The starting design was a 66-residue minibinder of three helices and a short C-terminal tail, modelled against a GNAT-family acetyltransferase from Pseudomonadota.

Target sequence: MTSRRTTAPFRSYKPSDRDWIIRANVRHYERIDGFDPSFAEAVSKALDLLEERIDDDTSKFLIAEAGEIRRPVGCVFFSTERAAVGRLRLFYLEEPFRGLGIGRQMIEDLIGHAKTHDFEKILVSTFDRHEAACRLYRKLGFREMAKEPATAFGQLMFQIDFEKTLPDHPQ

Starting binder: MLTKEELKELERIGIELYRAKGYTEATKELKKIFEKVKKENKEDKEKREQLDQLFFAIAFIGGLKI

Here is the predicted structure of the unmutated complex.
Amino acid sequence: MTSRRTTAPFRSYKPSDRDWIIRANVRHYERIDGFDPSFAEAVSKALDLLEERIDDDTSKFLIAEAGEIRRPVGCVFFSTERAAVGRLRLFYLEEPFRGLGIGRQMIEDLIGHAKTHDFEKILVSTFDRHEAACRLYRKLGFREMAKEPATAFGQLMFQIDFEKTLPDHPQ
Amino acid sequence: MLTKEELKELERIGIELYRAKGYTEATKELKKIFEKVKKENKEDKEKREQLDQLFFAIAFIGGLKI
């Protein structure tokens, strides 16, 4: 094997991506974390809520594609939580595509999006066991604001809440 | 075990909180609701475990992670 596909192009989420997001997240969490099969319904309902915001002009829902067939391999969504405050959600990247800069590029794109829409803060929450995501958020200027225990299917983990403050442009 | 009606009502309340308040404030309020219901059922281990699982599922729906 002499070459591999380079950085995946990003595109907007479309409804046909829904099944991939559910399967990728359910398979990962069920296989690795032992989550209950009812988890798939929870992911589906989370997507319903996010899709209610899909037509907001401040929303930006990214899909990363890879391979000759241009299939989804990653996602991250940005939506408004409240005035001037946005939230990153659904950050996921298939394992073969981690460590290639794809995740960083997606989150940097969303940070730029938030700046152009005059957001003052970006929030994101994750689990402490998602170490690569936590490291990336810290490198991109997110600060840990809270760390609290959370129970996930009989396992105690810590939820970490991150915040990035966005500076205004000098005017 | 909680009835289907009780589960659906708690889920409905949670989802409406997340629509109305965003993640941080909705989670705080939902946690208070669930702790009250758990306290009312402190001698029913199966129901308390069901409530913990339901709370996590609703918070996950509200956008805690994926």

The binder's first helix made salt bridges to target Lys45 and Glu52, while its second set Tyr23 against target Arg87. The third laid Phe60 and Ile61 along the target helix bearing Phe39, Ala42 and Val43, and the tail reached target Phe91 and Phe127. All structures and outcomes here came from computation rather than experiment. Each variant was compared with the reference, meaning the best design up to that point, and every substitution was in the binder.

## Ile66→Leu

The terminal Ile66 rested against target Asn25, Val43 and Leu90 and made a main-chain hydrogen bond with Phe91. The Ile66→Leu variant was predicted to bind less strongly than the starting design. It could not be placed with confidence, so the cost of this conservative change went unexplained.

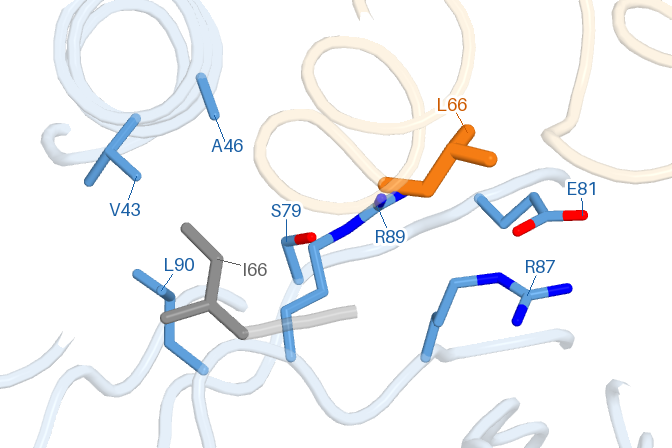
Ile66→Leu laid onto the earlier pose near target Val43, Arg89 and Leu90, with the old side chain gray, the new one orange and target residues blue. The close-ups each come from a single predicted structure, whose polar contacts are dashed; a bond that most other predictions lack is treated as absent in the text.

## Arg19→Glu

Binder Arg19 lay across target Leu49 and formed a salt bridge with Glu52. In the model, Arg19→Glu seemed unfavorable to binding. No reliable pose emerged, but an acid facing target Glu52 would plausibly turn attraction into repulsion.

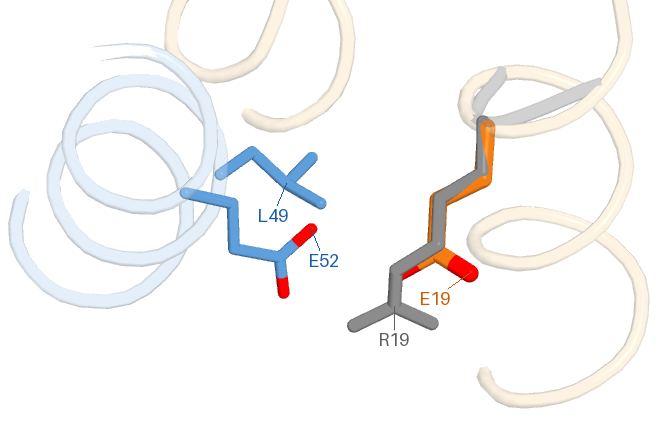
Arg19→Glu laid onto the earlier pose beside target Leu49 and Glu52.

## Glu11→Lys

Glu11→Lys reversed the charge of the binder residue paired with target Lys45. The takeaway was that predicted binding deteriorated. The variant's placement was uncertain, though setting one lysine opposite another was a likely cause.

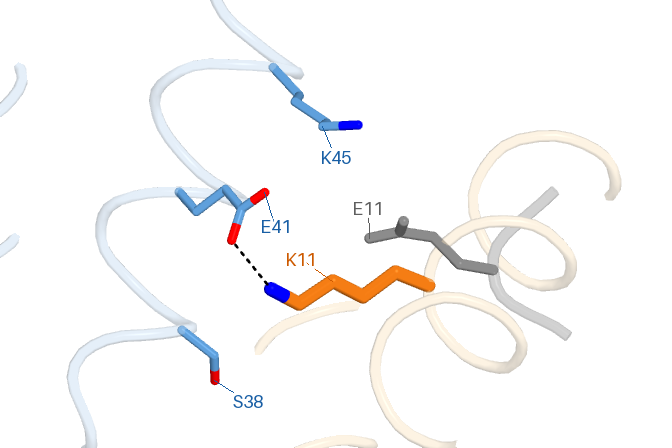
Glu11→Lys with target Ser38, Glu41 and Lys45.

## Arg19→Met

Arg19→Met put a long, neutral side chain where arginine had met target Leu49 and Glu52. This variant was expected to bind less avidly than the reference. It gave no dependable pose, but the result suggested that hydrophobic length could not replace the positive charge.

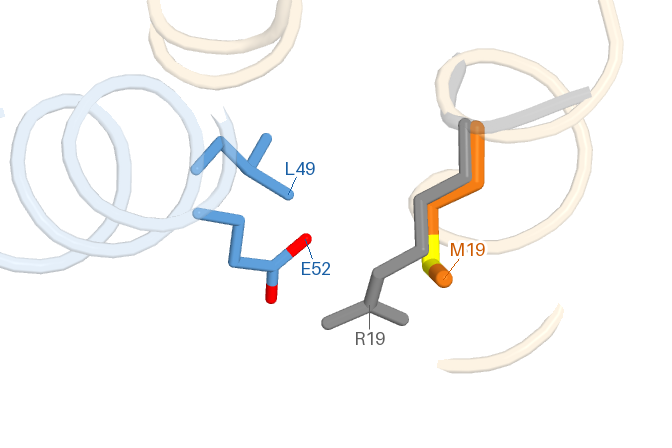
Arg19→Met superposed on the earlier pose, with target Leu49 and Glu52.

## Phe56→Gly

Phe56, in the binder's third helix, contacted target Phe35 and Phe127. Once Phe56→Gly was made, the binder was predicted to grip far more tightly, and this variant became the reference.

Gly56 only grazed target Thr151 and Ala152, but contacts appeared elsewhere. Binder Ile15 reached target Leu49, and binder Gln53 met target Ala152 and hydrogen-bonded to the Phe153 backbone. The bulky ring had probably kept the binder from settling, despite its own aromatic contacts.

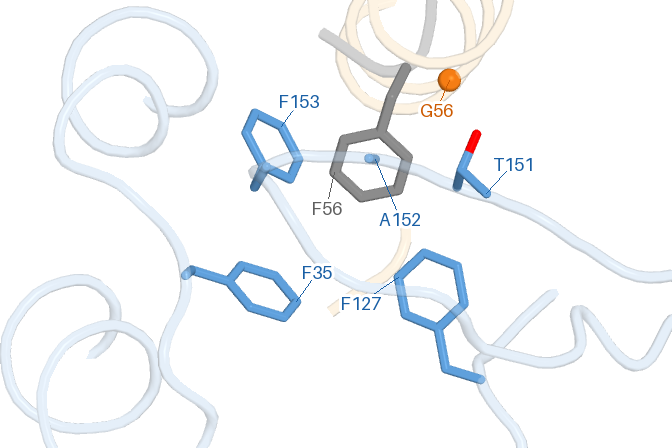
Phe56→Gly among target Phe35, Phe127, Thr151, Ala152 and Phe153.

## Ile66→Phe

In the new reference, Ile66 touched target Asn25, Tyr29 and Phe39 and kept its main-chain bond to Phe91. In the model, Ile66→Phe appeared to leave binding no better or worse, and it was not kept. The ring lay against target Tyr29, Phe39 and Leu90 without the Phe91 bond, while the backbone of binder Gly62 gained a bond to target Arg89. The gains and losses may have cancelled.

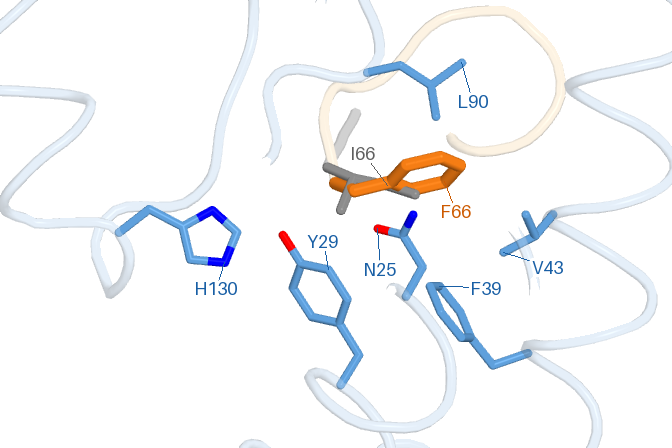
Ile66→Phe with target Asn25, Tyr29, Phe39 and Leu90.

## Glu11→Trp

Binder Glu11 both leaned on target Lys45 and paired with its charge. The Glu11→Trp variant was predicted to bind far less strongly. Tryptophan still touched the lysine, but the salt bridge was gone. Binder Thr24 also lost its hydrogen bonds to target Glu81 and Arg87, and binder Lys31 its salt bridge to target Glu148, suggesting that the disturbance spread beyond the first helix.

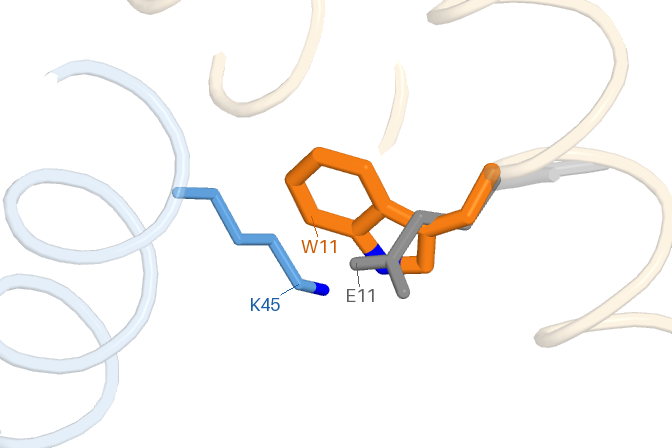
Glu11→Trp beside target Lys45.

## Arg19→Met + Phe60→Val + Ile61→Arg

Binder Arg19 engaged target Leu49 and Glu52, Phe60 sat among target Phe39, Ala42, Val43 and Phe153, and Ile61 covered target Ala42, Lys45 and Ala46. Together, the substitutions seemed highly unfavorable to predicted binding, and no trustworthy pose remained. Valine may have underfilled the hydrophobic patch, and arginine may have been repelled by target Lys45, but their shares could not be separated.

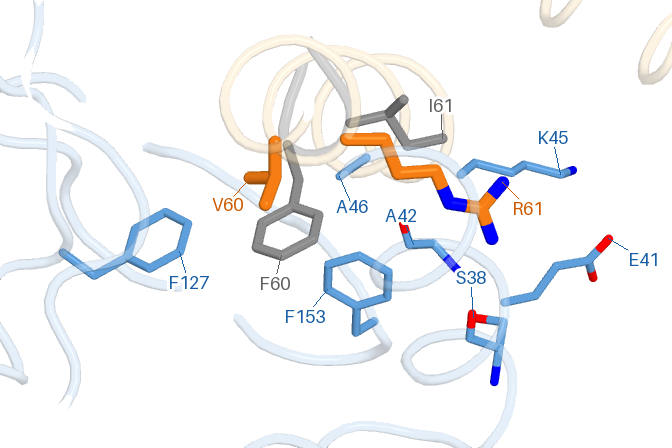
Phe60→Val + Ile61→Arg laid onto the earlier pose near target Ala42, Lys45, Ala46 and Phe153.

## Lys65→Asp

Lys65, in the binder's tail, lay along target Ser125, Phe127 and Gln159, hydrogen-bonding to the last. With Lys65→Asp, computed binding improved, and the substitution joined Gly56 in the reference.

Asp65 formed a salt bridge with target Arg89 and hydrogen bonds to the backbone of Leu90 and Phe91, while its own main chain bonded to target Ser125, Thr126 and Phe127. The backbones of binder Phe60 and Ile61 also engaged target Arg89. A short carboxylate probably suited this site because it could accept bonds from backbone amides while balancing the arginine's charge.

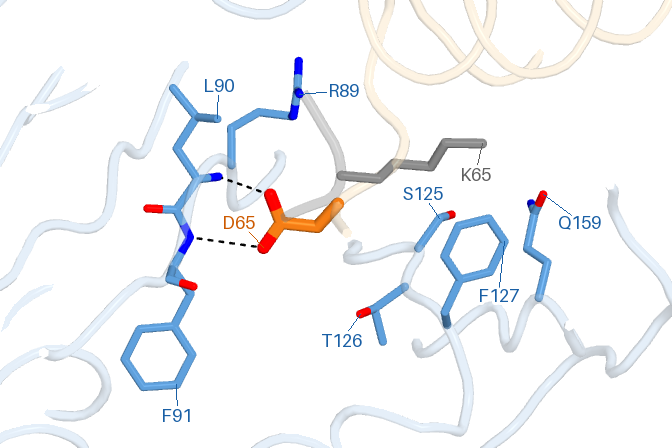
Lys65→Asp with target Arg89, Leu90, Phe91, Ser125, Thr126, Phe127 and Gln159.

## Tyr23→Glu + Asp65→Thr + Ile66→Tyr

This variant replaced the aspartate paired with target Arg89, along with Tyr23, which touched target Arg87, Ser125 and Gln159, and Ile66, now among target Tyr29, Phe39, Phe127 and Phe153. It was expected to bind far less avidly than the reference. No convincing placement was found. Losing both the ring at 23 and the charge at 65 plausibly hurt, though no single substitution could be blamed.

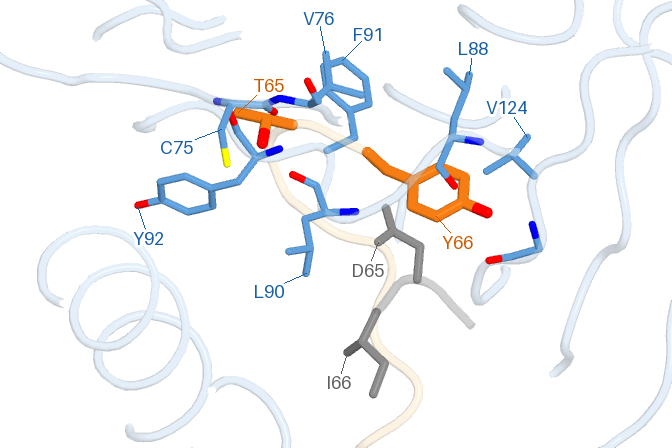
Asp65→Thr + Ile66→Tyr superposed on the earlier pose near target Leu90, Phe91, Val124 and Ser125.

## Asp65→Gln

Binder Asp65 linked target Arg89 with the backbone around Leu90 and Ser125. Once Asp65→Gln was made, the binder was predicted to grip more loosely. Glutamine kept the hydrogen bonds to target Leu90, Phe91, Ser125 and Thr126, but lost the salt bridge and the main-chain bond to Phe127. Aspartate's charge, and perhaps its shortness, therefore seemed to matter.

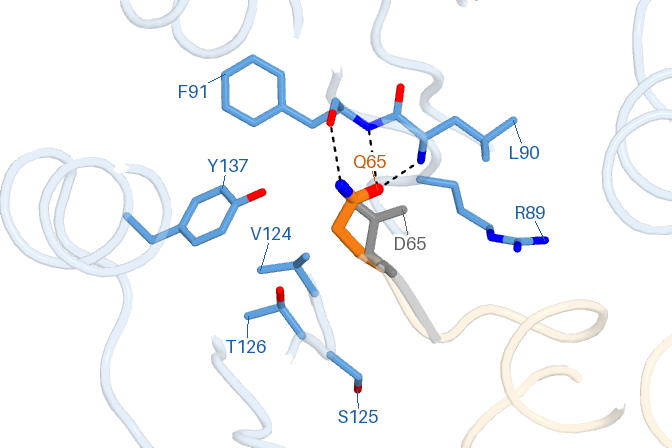
Asp65→Gln with target Arg89, Leu90, Phe91, Ser125 and Thr126.

## Arg19→Glu with Gly56 and Asp65

Binder Arg19 still contacted target Leu49 and paired with Glu52. Placed in this reference, Arg19→Glu seemed unfavorable to modelled binding. This time the pose was interpretable: Glu19 kept the contact with target Leu49 but brought its charge close to Glu52, supporting repulsion as the explanation.

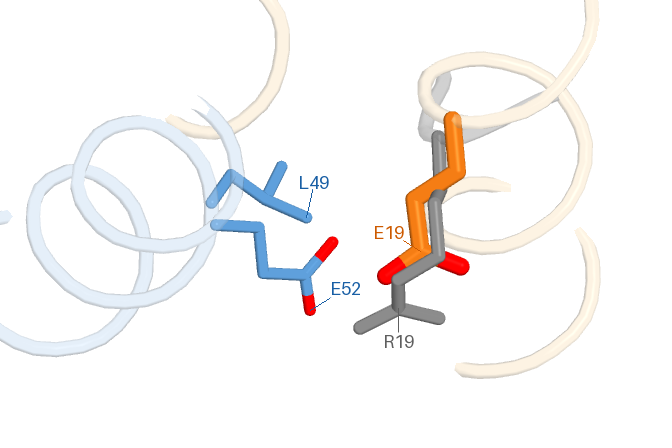
Arg19→Glu beside target Leu49 and Glu52.

## Glu11→Trp + Arg19→His + Tyr23→Thr

Binder Glu11 and Arg19 supplied the salt bridges to target Lys45 and Glu52, and Tyr23 the hydrogen bond to target Gln159. With all three replaced, predicted binding deteriorated sharply. The binder could not be positioned reliably, probably because several anchors went at once.

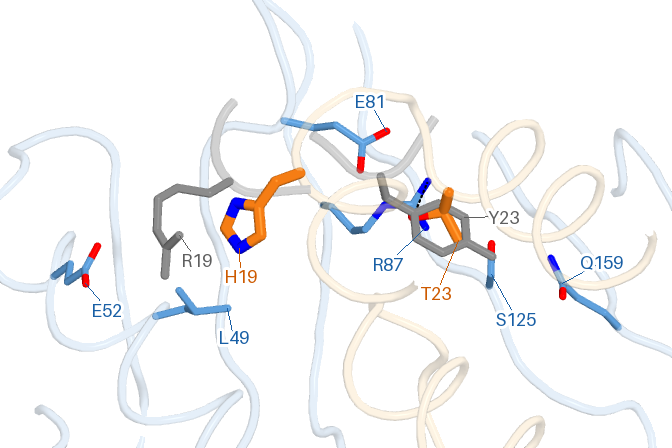
Arg19→His + Tyr23→Thr with target Leu49, Glu52, Arg87 and Gln159.

## Arg19→Leu + Lys21→Glu + Leu64→Tyr

Binder Arg19 paired with target Glu52, Lys21 only brushed target Glu81, and Leu64 lay over target Ser125, Thr126, Phe127 and Gln159. The triple variant was expected to bind far less avidly.

Leu19 still touched target Leu49 but made no salt bridge, and Glu21 stayed peripheral. Tyr64 gained a hydrogen bond to target Gln159 while leaving Ser125 and Thr126. The changes at 19 and 64 were the likelier causes, although neither was isolated.

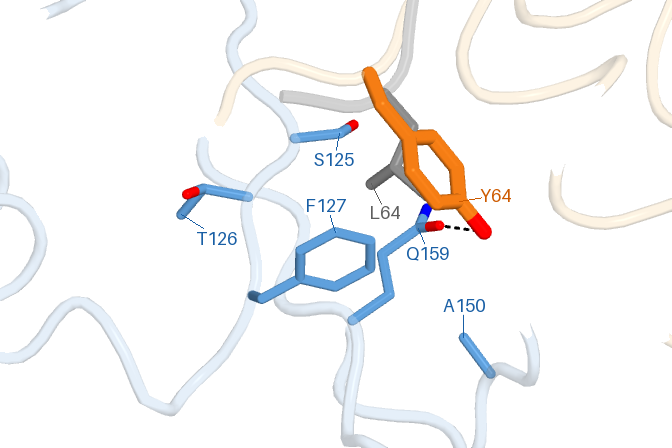
Leu64→Tyr with target Ser125, Thr126, Phe127 and Gln159.

## Tyr23→Glu

Binder Tyr23 rested on target Arg87 and Ser125 and hydrogen-bonded to Gln159. With Tyr23→Glu alone, the computed grip was far looser and the pose unresolved. An acid might look like a natural partner for target Arg87, but the site apparently depended on the ring's flat surface and the reach of its hydroxyl.

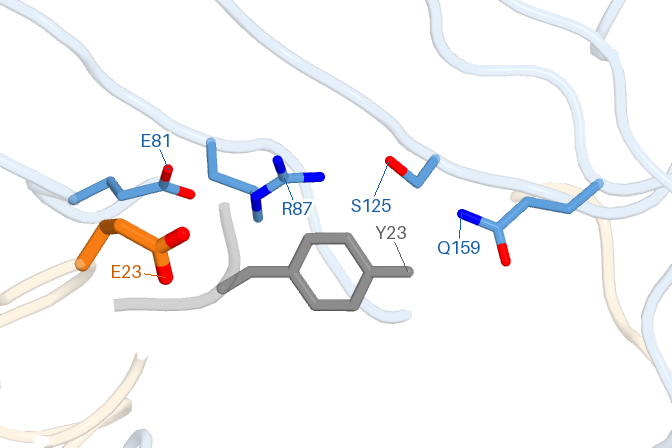
Tyr23→Glu laid onto the earlier pose with target Glu81, Arg87, Ser125 and Gln159.

## Ile66→Pro

Binder Ile66 nestled among target Tyr29, Phe39, Phe127 and Phe153, with its backbone bonded to His130. In the model, Ile66→Pro appeared to leave binding about the same, so isoleucine stayed. Proline retained target Tyr29, Phe39 and His130 as partners and added a backbone hydrogen bond to Tyr29, perhaps offsetting its reduced packing.

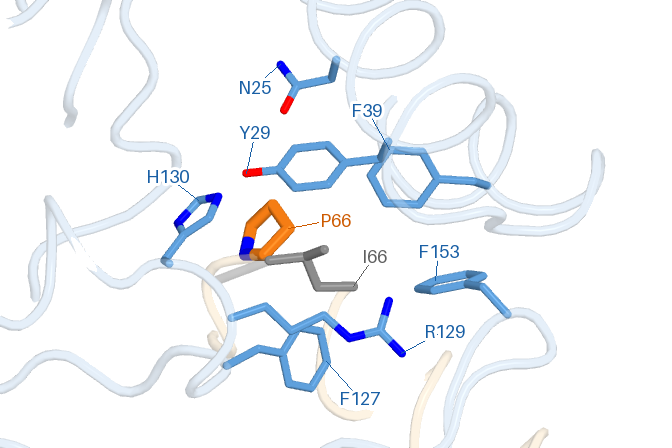
Ile66→Pro with target Tyr29, Phe39, Phe127, His130 and Phe153.

## Gln53→Asp

Binder Gln53 touched target Thr151 and hydrogen-bonded to the backbone of Phe153 and Gly154. The Gln53→Asp variant was predicted to bind about as strongly, and it was not carried forward. Only the bond to target Gly154 survived, suggesting that glutamine's other contacts contributed little.

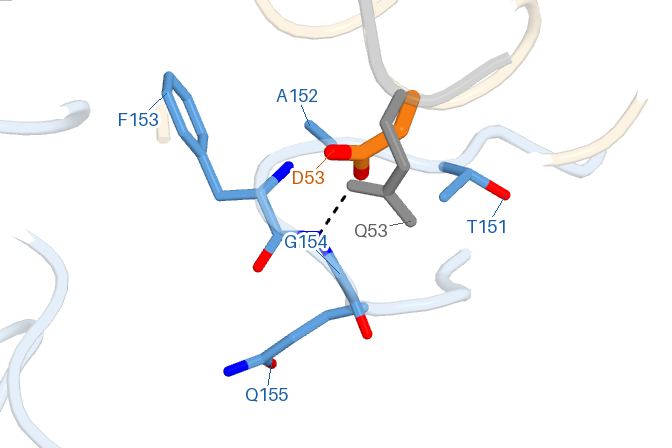
Gln53→Asp beside target Thr151, Phe153 and Gly154.

## Leu64→Glu

Binder Leu64 covered target Ser125, Thr126, Phe127 and Gln159, and its backbone bonded to Arg89. Leu64→Glu seemed strongly unfavorable to predicted binding. Glutamate kept that bond and still touched target Phe127 and Gln159, but lost Ser125 and Thr126. The likely penalty was thinner packing, together with the cost of partly burying an unpaired charge.

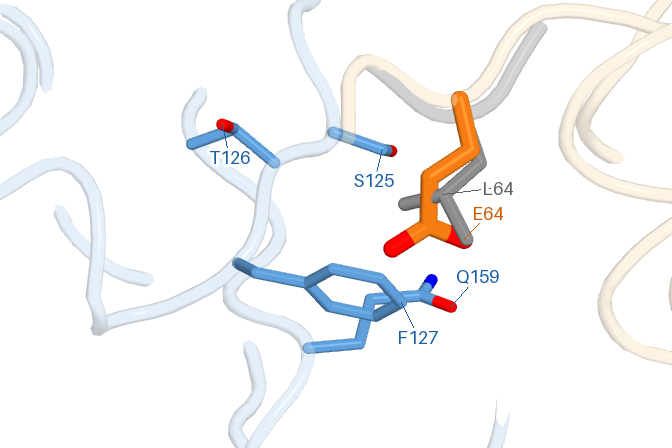
Leu64→Glu against target Ser125, Thr126, Phe127 and Gln159.

## Gln53→Asn + Gly56→Thr + Gly62→Leu

Binder Gln53 bonded to the target loop at Phe153 and Gly154. Gly56 scarcely reached target Thr151 and Ala152, and Gly62 only skimmed target Leu49 and Arg89. The takeaway for this combination was that predicted binding improved, and it became the reference.

Asn53 lay against target Phe153 and bonded to its backbone, Thr56 contacted target Phe127 and Ala152, and the Leu62 backbone bonded to target Arg89. Binder Tyr18 replaced Arg19 on target Leu49, although the arginine kept its salt bridge. Threonine may have filled space without phenylalanine's crowding, but the gain could be credited only to the three together.

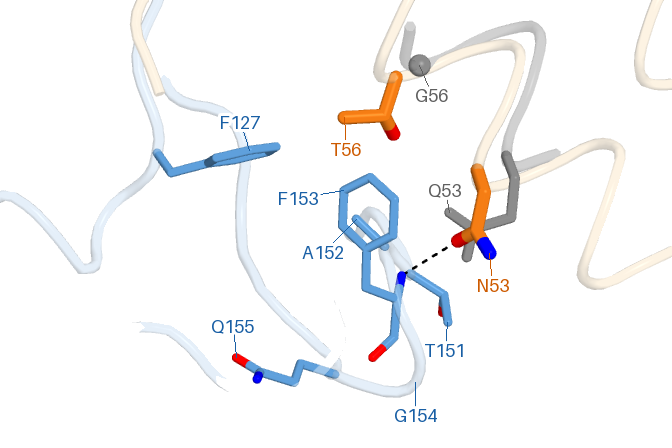
Gln53→Asn + Gly56→Thr with target Phe127, Ala152, Phe153 and Gly154.

## What the predictions favored

The best design carried Gln53→Asn + Phe56→Thr + Gly62→Leu + Lys65→Asp relative to the start. It was predicted to bind far better, with a confidently modelled interface.

Its sequence: MLTKEELKELERIGIELYRAKGYTEATKELKKIFEKVKKENKEDKEKREQLDNLFTAIAFILGLDI

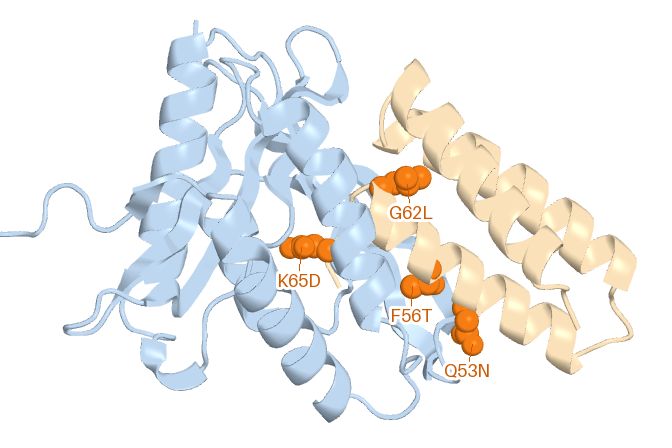
The whole final complex, with the target pale blue, the binder pale orange and side chains that differ from the start as orange spheres.

The predictions favored complementary charges on the binder's first helix: an acid at 11 facing target Lys45 and arginine at 19 facing target Glu52. They also favored tyrosine at 23 against target Arg87 and Gln159. In the tail, they preferred a hydrophobic leucine at 64 over the target strand bearing Phe127, followed by a short acid at 65 to engage target Arg89 and the adjacent backbone.

On the third helix, hydrophobic Phe60 and Ile61 covered the surface around target Ala42, though neither was varied alone. Position 56 did best with a small residue, and Asn53 and Leu62 were supported only in combination with Thr56. There was some latitude at 53, which tolerated aspartate, and at 66, which tolerated phenylalanine or proline, although leucine fared worse there in the starting design.

The models argued against reversing or removing the charges at 11 and 19, placing an acid at 23 or 64, giving up the carboxylate at 65, and keeping a bulky ring at 56.